Target, a bacterial glutaredoxin domain-containing protein: MIIYVYSKCSTCQQAIRFLKQKKLFFTCKEILEQAPSLQELQKMFHYQNENLKKLFNTSGKLYRELQIAEKMPSLTKEDALVLLSKHGMLVKRPFFLGEGFGLVGFKEEEWNYYL

Starting nanobody, numbered sequentially along its chain: EVQLVESGGGLVQPGGSLRLSCAASGFTDGLFLMSWVRQAPGKGLEWIGRIKVDDRVDYNPSLKSLVTISRDNSKNTLYLQMNSLRAEDTATYYCARPPPGGGGRPGAFDIWGQGTTVTVSS

Predicted complex (target, then binder):
């Protein structure tokens, strides 16, 4: 299982504590150093019921600066996923890929149900 | 396309045992987070249990002593072993999985099987 986090984000820190308390094995990657791969983003896209907006950090500074909300109606899924793979700060975090499921953002009740 | 097909139902006498199977297809990452659910005639859905990523199982406390959930990932098959069956265990049994992207809770399932019927009668 893989999780992408921004180490200074409080919700990401909560997710890491949650996984450690459950004693689960996972690979942790810093999202600024390594955005999720195109393949990982495609997998999450399918898990999120092909809802592109869910993959974006819509409250983030880079999301606003690049005017992603205005561009969203004209973005193909392929272009959007490539963009996310190049800019980790655009990606909704924590970004967690399990076996056959994926979660974006941390909600303890939800994570307790899946993990 | 993901599909779930239950089998192994039938007529069984009280006190008997039965093992139900759920064959899954279209899954690329094996079986995880699968649930068994049942519906007795004229009743609502009753959650039986859920198997998790490390084979831990959360059981309905009222059924825990009667059932065992397991899986065989090499066969993409989920199992429900039922023992000491009673007339009130007569139901249609389903396997189901929660939405793969979140929003899971008891009763919130994305994919269902067709069901297999168990009748417990003397």
């Amino acid at each position: 299982m893989i999780i992408y986090v921004y180490s200074k984000c409080s919700t990401c820190q909560q997710a890491i504590r949650f996984l450690k308390q459950k004693k689960l094995f996972f690979t942790c990657k810093e999202i600024l150093e390594q955005a999720p791969s195109l393949q990982e983003l495609q997998k999450m896209f399918h898990y999120q019921n092909e809802n592109l907006k869910k993959l974006f950090n819509t409250s983030g500074k880079l999301y606003r600066e690049l005017q992603i909300a205005e561009k969203m109606p004209s973005l193909t899924k392929e272009d959007a996923l490539v963009l996310l793979s190049k800019h980790g700060m655009l990606v909704k975090r924590p970004f967690f890929l399990g076996e056959g499921f994926g979660l974006v953002g941390f909600k303890e009740e939800e994570w307790n149900y899946y993990l | 396309e993901v599909q779930l097909v239950e089998s192994g139902g039938g007529l069984v006498q009280p006190g008997g045992s039965l093992r139900l199977s759920c064959a899954a297809s279209g899954f690329t990452d094996g079986l995880f987070l699968m649930s068994w659910v049942r519906q007795a005639p004229g009743k609502g859905l009753e959650w039986i249990g859920r198997i998790k990523v490390d084979d831990r199982v959360d059981y309905n406390p009222s059924l825990k002593s009667l059932v065992t959930i397991s899986r065989d990932n090499s066969k993409n098959t989920l199992y429900l072993q039922m023992n000491s069956l009673r007339a009130e265990d007569t139901a249609t049994y389903y396997c189901a999985r929660p939405p793969p992207g979140g929003g899971g809770r008891p009763g919130a399932f994305d994919i269902w099987g067709q069901g297999t019927t168990v009748t417990v009668s003397s």

All structures and binding effects described here were computed, and none was measured in an experiment.

The first variant carried D29→E/L31→I/D54→R/P100→Q. In the starting binder, D29 contacted target K43, Y47, E99 and G100, L31 had no lasting partner, D54 grazed target L24, and P100 met target Y47 and G102. Bearing these edits, the binder was predicted to bind more strongly and became the baseline. In CDR2, R54 formed a salt bridge with target E99, and in CDR3, Q100 added hydrogen bonds to target H46 and the G100 backbone. E29 kept only the bond to target Y47, and I31 stayed free. The new polar contacts may have helped, but no edit was isolated.

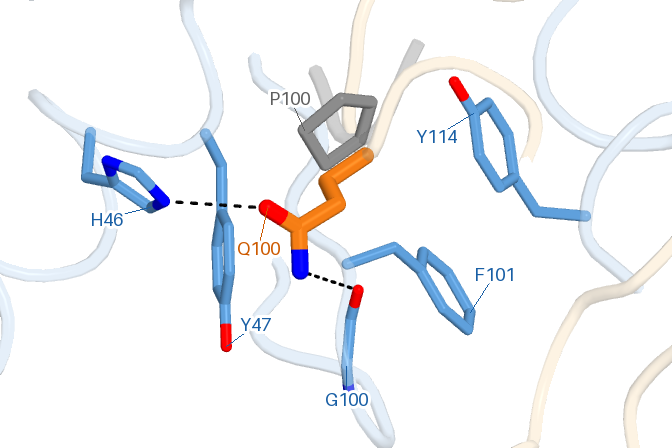
P100→Q, with the old side chain in gray, the new one in orange, and target H46, Y47, G100, F101 and Y114 in blue. In every panel, a dashed line is a polar contact in that particular model; a bond that most other predictions lack is treated as absent in the text.

Q100→W replaced the glutamine that lay against target Y47 and bonded to H46 and the backbones of G100 and G102. The mutant was expected to bind far less avidly than the baseline. Tryptophan rested on target Y47 and G100 without any of those hydrogen bonds. Its bulk probably pushed the loop out of backbone pairing.

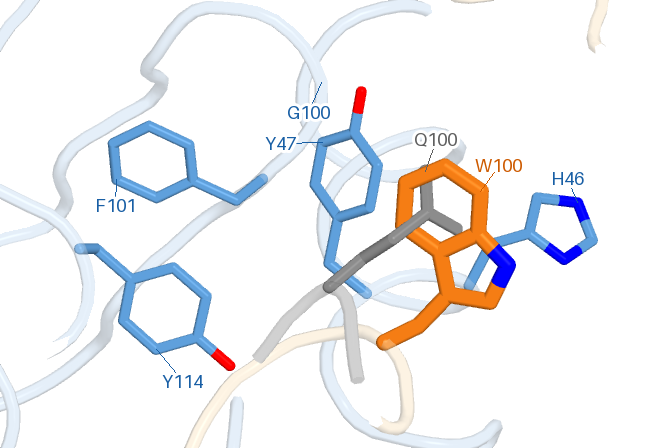
Q100→W beside target H46, Y47 and G100.

G101→D changed a CDR3 glycine whose backbone bonded to target Y47 and Y114. Modeling suggested a large loss of affinity. Aspartate kept the bond to target Y47 and touched Q48 and N49, but neighboring binder residues lost hydrogen bonds. A side chain here may have distorted a turn suited to glycine.

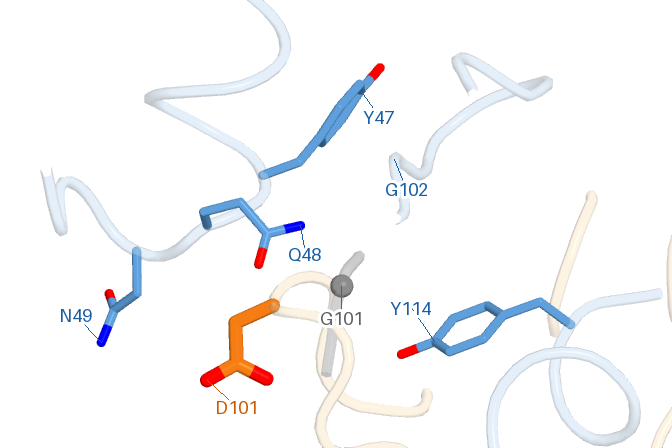
G101→D beside target Y47, Q48 and N49.

E29→D/R54→A/Q100→P/G103→P altered residues bonded, respectively, to target Y47, E99, H46 and Y114, among other contacts. This binder was a far weaker predicted hit than the baseline. No reliable bound structure emerged, so contacts could not explain the result, though added prolines might have restricted CDR3.

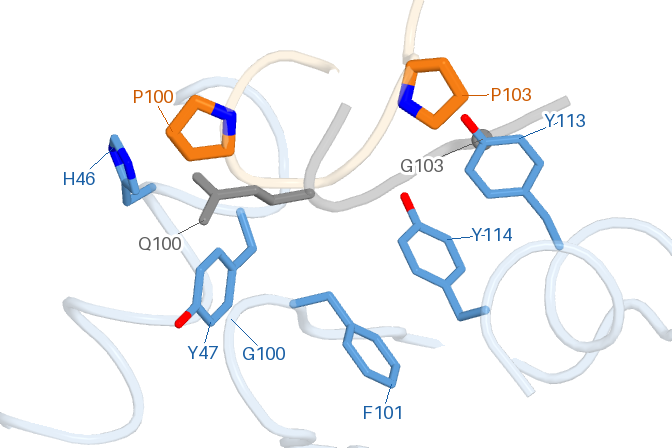
Q100→P/G103→P with target H46, Y47, Y113 and Y114.

R56→M/Q100→F/G102→N came next. Binder R56 had bonded to the backbones of target K22 and L115, Q100 to target H46, G100 and G102, and binder G102 to target E110. With these edits, binding was expected to decrease. M56 lost contact, while F100 kept the backbone pairing with target G102 but no other hydrogen bond. N102 bonded to target Q48, K54, V104 and E110, which apparently did not offset the losses.

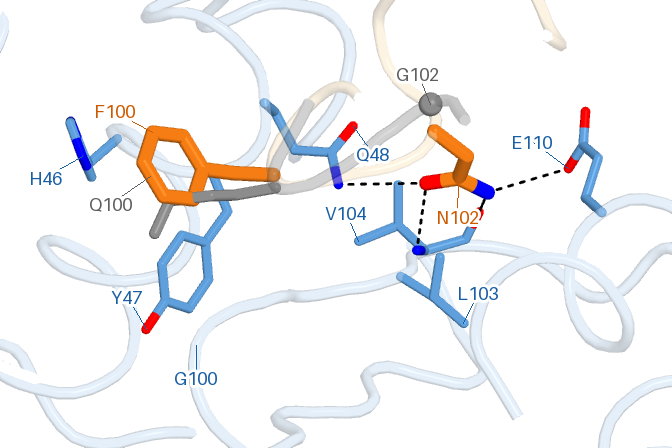
Q100→F/G102→N among target H46, Y47, Q48, V104 and E110.

K52→I/Q100→I/G101→M replaced a CDR2 lysine touching target N112, Y114 and L115, along with the CDR3 pair at target Y47. Bearing these edits, the binder was predicted to bind far less strongly. It could not be placed with confidence, leaving the cause uncertain, although losing binder G101 had been costly on its own.

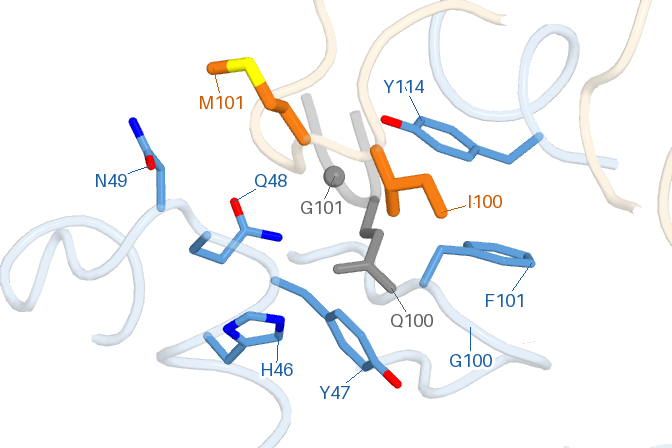
Q100→I/G101→M with target H46, Y47, Q48 and N49.

Q100→L exchanged the glutamine at target H46, Y47, G100 and G102 for a nonpolar residue of similar size. The mutant was expected to bind about as well as the baseline, which was kept. Leucine lay against target Y47 and F101 and preserved the backbone pairing with target G102. Set beside tryptophan, this suggested that fit and backbone pairing mattered more than the glutamine amide.

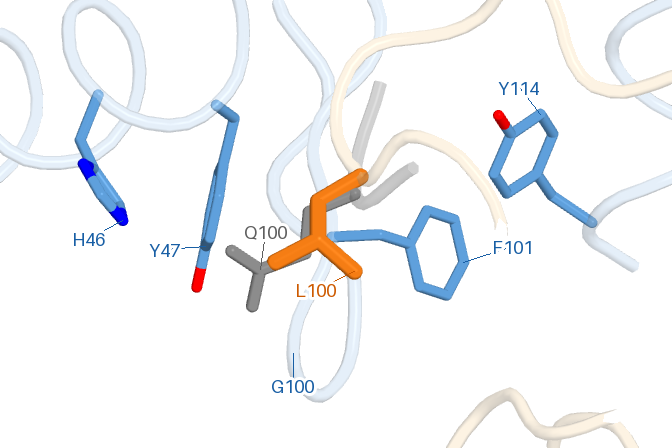
Q100→L beside target H46, Y47 and F101.

E29→D/F32→P/R54→A/Q100→P changed binder E29 and Q100, both at target Y47, and binder F32 and R54, both at target E99. Modeling suggested that the binder lost affinity. D29 and P100 still reached target Y47, and P32 lay along target E99 to F101. The missing R54 salt bridge was a plausible cost, but it was not tested separately.

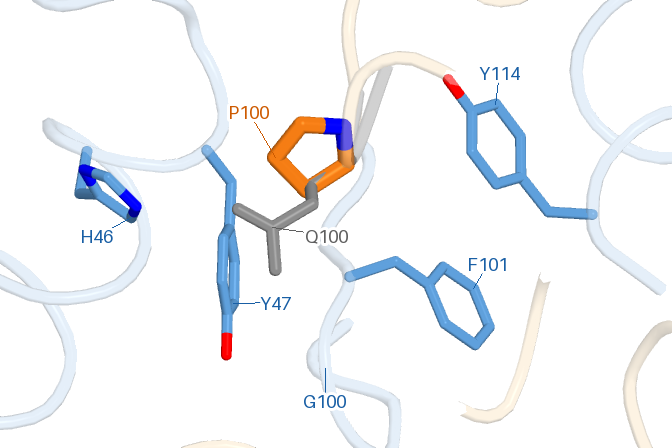
Q100→P beside target H46, Y47 and F101.

R56→H/D58→Y/G102→L altered the arginine bonded to target K22 and L115, an aspartate grazing target N112, and the glycine bonded to target E110. The result was a much weaker predicted hit than the baseline. H56 only brushed target L115, Y58 found no steady partner, and L102 leaned on target Q48 and K54. Histidine's shorter reach and the loss of a flexible glycine may both have contributed.

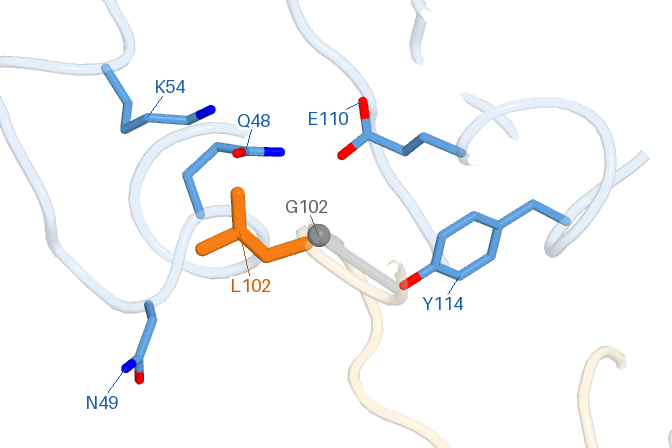
G102→L among target Q48, K54 and E110.

L33→V/R50→Y/G101→E changed a leucine resting on target Y114, an arginine holding target Y113, and the glycine paired with target Y47. For this variant, binding was expected to fall sharply. There was no dependable complex to inspect, but the outcome echoed the earlier acidic replacement of binder G101.

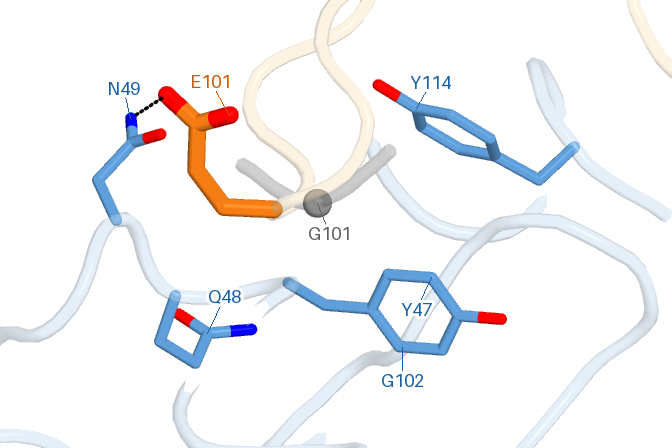
G101→E with target Y47, Q48 and N49.

F32→H/P99→I/G104→M replaced residues that, in turn, lay against target E99, bonded to Y114 and brushed Y113. Bearing these edits, the binder was computed to bind far less strongly. H32 stayed on target E99 and M104 reached target E109 and Y113, but I99 lost the bond to target Y114, and binder R50 and Q100 also lost hydrogen bonds. The proline and glycine may have been shaping CDR3.

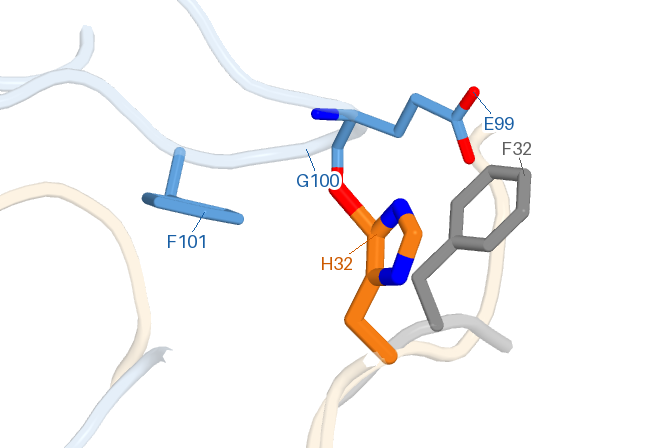
F32→H beside target E99, G100 and F101.

F32→N changed only the CDR1 phenylalanine resting on target E99. The mutant was predicted to bind more avidly and became the baseline. Asparagine kept that contact, and binder E29 gained a bond to the backbone of target G100, although some contacts elsewhere lapsed. A small amide perhaps suited the charged neighbor better than a phenyl ring and let CDR1 settle closer.

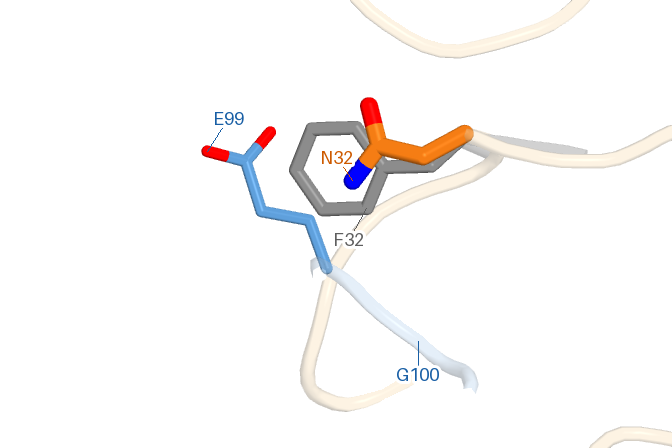
F32→N beside target E99 and G100.

G101→S added a small side chain to the glycine now bonded to target Y47 and Q48. Modeling suggested that the binder lost much of its affinity. Serine touched target H46 instead, and binder Q100 lost its bonds to the target backbone. Since a neutral residue fared poorly, as aspartate had, the position probably depended on glycine's size or backbone freedom.

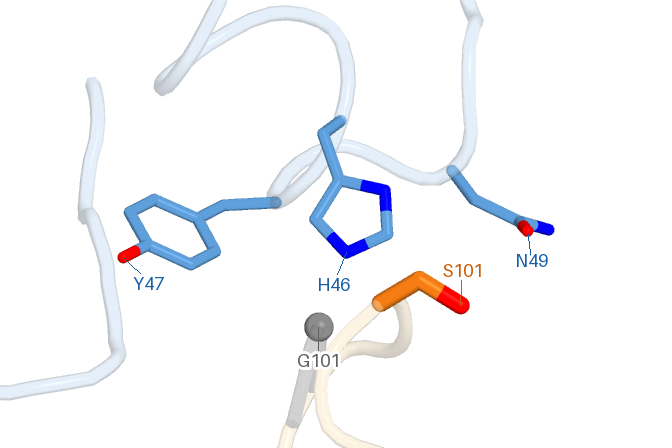
G101→S near target H46, Y47 and N49, with the old binder laid onto the new pose.

N32→K/K52→D/G104→I altered the asparagine on target E99, the lysine at target N112, Y114 and L115, and a glycine bonded to target Y114. This binder was a far weaker predicted hit than the baseline. The new charges looked complementary to nearby target E99 and K22, yet no trustworthy binding geometry emerged to show what had been lost.

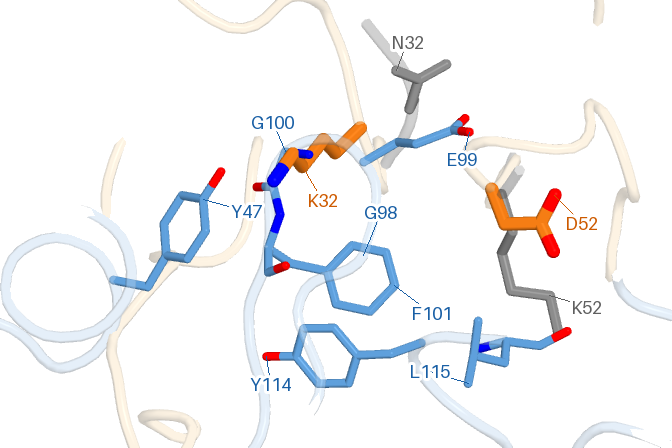
K52→D/N32→K near target E99, Y114 and L115, with the variant laid onto the earlier design's pose.

L33→V/S35→D/G107→F changed the leucine on target Y114, a serine grazing target Y113, and a glycine without steady contacts. With these edits, binding was expected to increase, and the variant became the baseline. V33 touched both target F101 and Y114, D35 hydrogen-bonded to target Y113, and F107 had no lasting target contact. A carboxylate is a good acceptor for a tyrosine hydroxyl, which may have helped, though the edits' shares could not be separated.

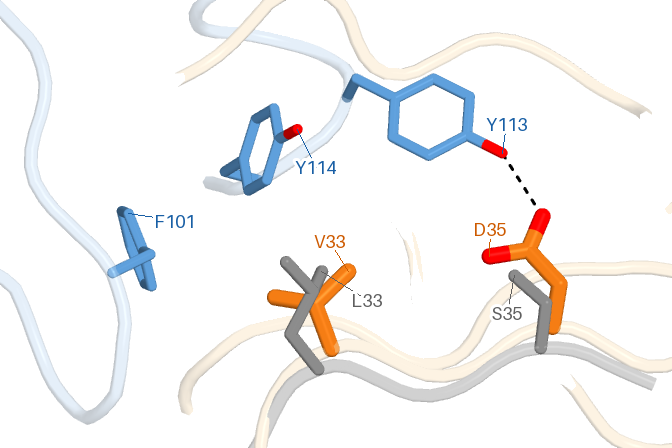
L33→V/S35→D beside target F101, Y113 and Y114.

N32→P/R54→G/G102→P replaced the two residues bonded to target E99 and a glycine now bonded to target Y114. Bearing these edits, the binder was predicted to bind much less strongly. P32 touched target E99 and F101, and P102 touched target L103 and E110, but the salt bridge vanished and binder D35 left target Y113. Proline packing seemed a poor substitute for those polar contacts.

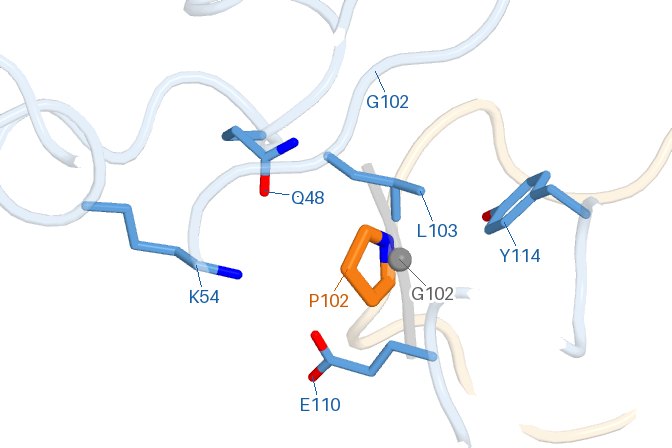
G102→P among target L103, E110 and Y114.

E29→D/P98→A/Q100→F/G104→S followed. Binder E29 had formed a salt bridge with target K43, Q100 had paired with target G102, and P98 and G104 had both contacted target Y114. The mutant was expected to bind far less avidly than the baseline. The binder shifted, carrying F100 over to target E109, E110 and Y113, while D29 no longer paired with target K43. Several anchors had probably loosened together.

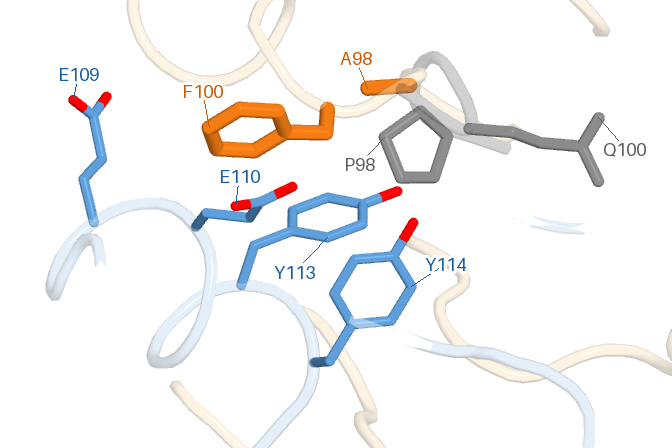
Q100→F/P98→A near target E109, E110, Y113 and Y114, with the old binder laid onto the new pose.

G102→W put a large ring on a glycine whose backbone bonded to target Y114. Modeling suggested a steep drop in affinity. Tryptophan bonded to target K54 and E110 and lay against Y113, while binder D35 and K52 lost their hold on that tyrosine. The ring likely made its contacts at the expense of more useful ones.

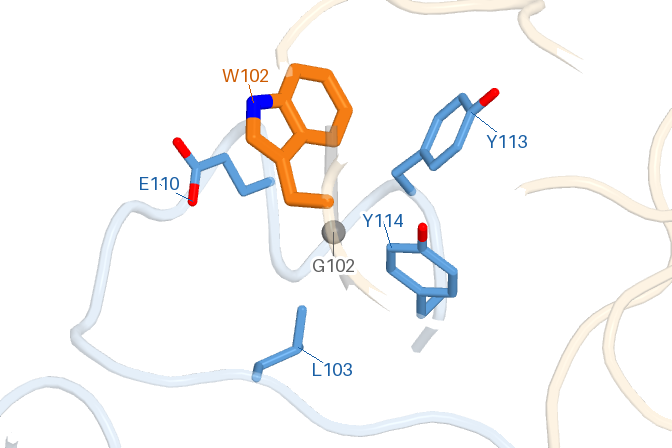
G102→W beside target E110, Y113 and Y114.

V33→L/Q100→R/P106→L changed the valine on target F101 and Y114, the glutamine on target Y47, and a proline on target Y113. For this variant, binding was expected to decrease. R100 kept the backbone pairing with target G102, but L33 lost target F101, and both L106 and D35 lost target Y113. Poorer packing around these aromatic residues was a likely cause.

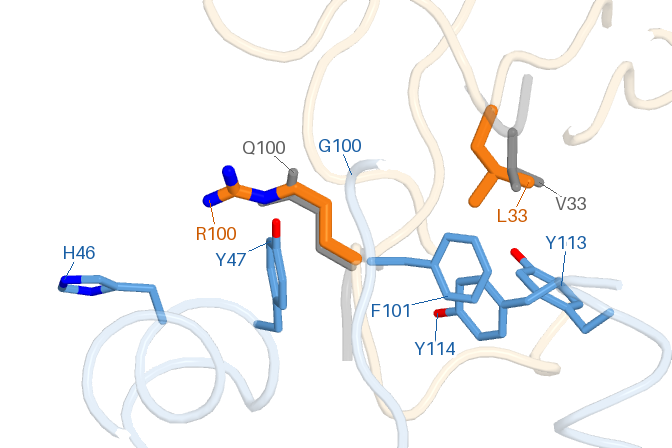
Q100→R/V33→L among target Y47, F101, Y113 and Y114.

The best design overall combined D29→E/L31→I/F32→N/L33→V/S35→D/D54→R/P100→Q/G107→F. It was predicted to bind far more strongly than the starting nanobody, through a confidently modeled interface.

Final sequence: EVQLVESGGGLVQPGGSLRLSCAASGFTEGINVMDWVRQAPGKGLEWIGRIKVRDRVDYNPSLKSLVTISRDNSKNTLYLQMNSLRAEDTATYYCARPPQGGGGRPFAFDIWGQGTTVTVSS

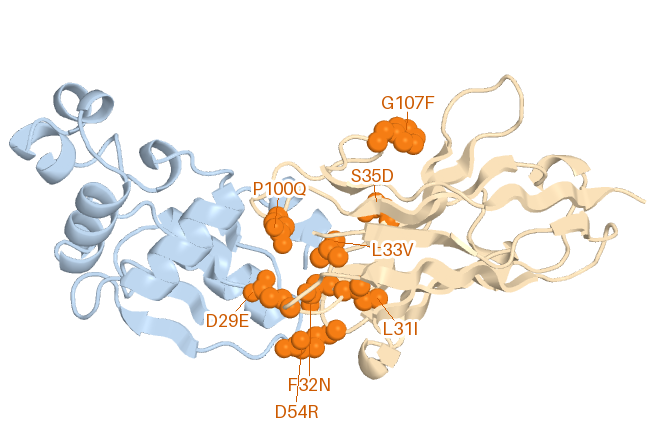
The final complex, with the target in pale blue, the binder in pale orange, and side chains that differ from the start as orange spheres.

Taken together, the predictions favored a binder that gripped this target largely through its CDR3 backbone. Binder residues 100 and 101 paired with the backbones of target G102 and Y47, and the glycines at binder positions 101 to 104 also bonded to target Q48, E110 and Y114. Binder position 100 accepted a medium-sized glutamine or leucine. Around target F101, Y113 and Y114, the favored arrangement was compact nonpolar packing from binder V33, P98 and P106, with hydrogen bonds from D35, R50 and the P99 backbone. At the edges, it placed binder E29 at target K43 and Y47, a small polar N32 and a positive R54 at target E99, and a long R56 at the backbones of target K22 and L115.

The predictions argued most directly against side chains at binder position 101 and tryptophan at 100 or 102. Variants that gave up binder R54, R56 or the D35 bond to target Y113 also fared worse, although other changes always came with those losses. Of the edits retained, only F32→N was tested alone, so the others were favored as combinations.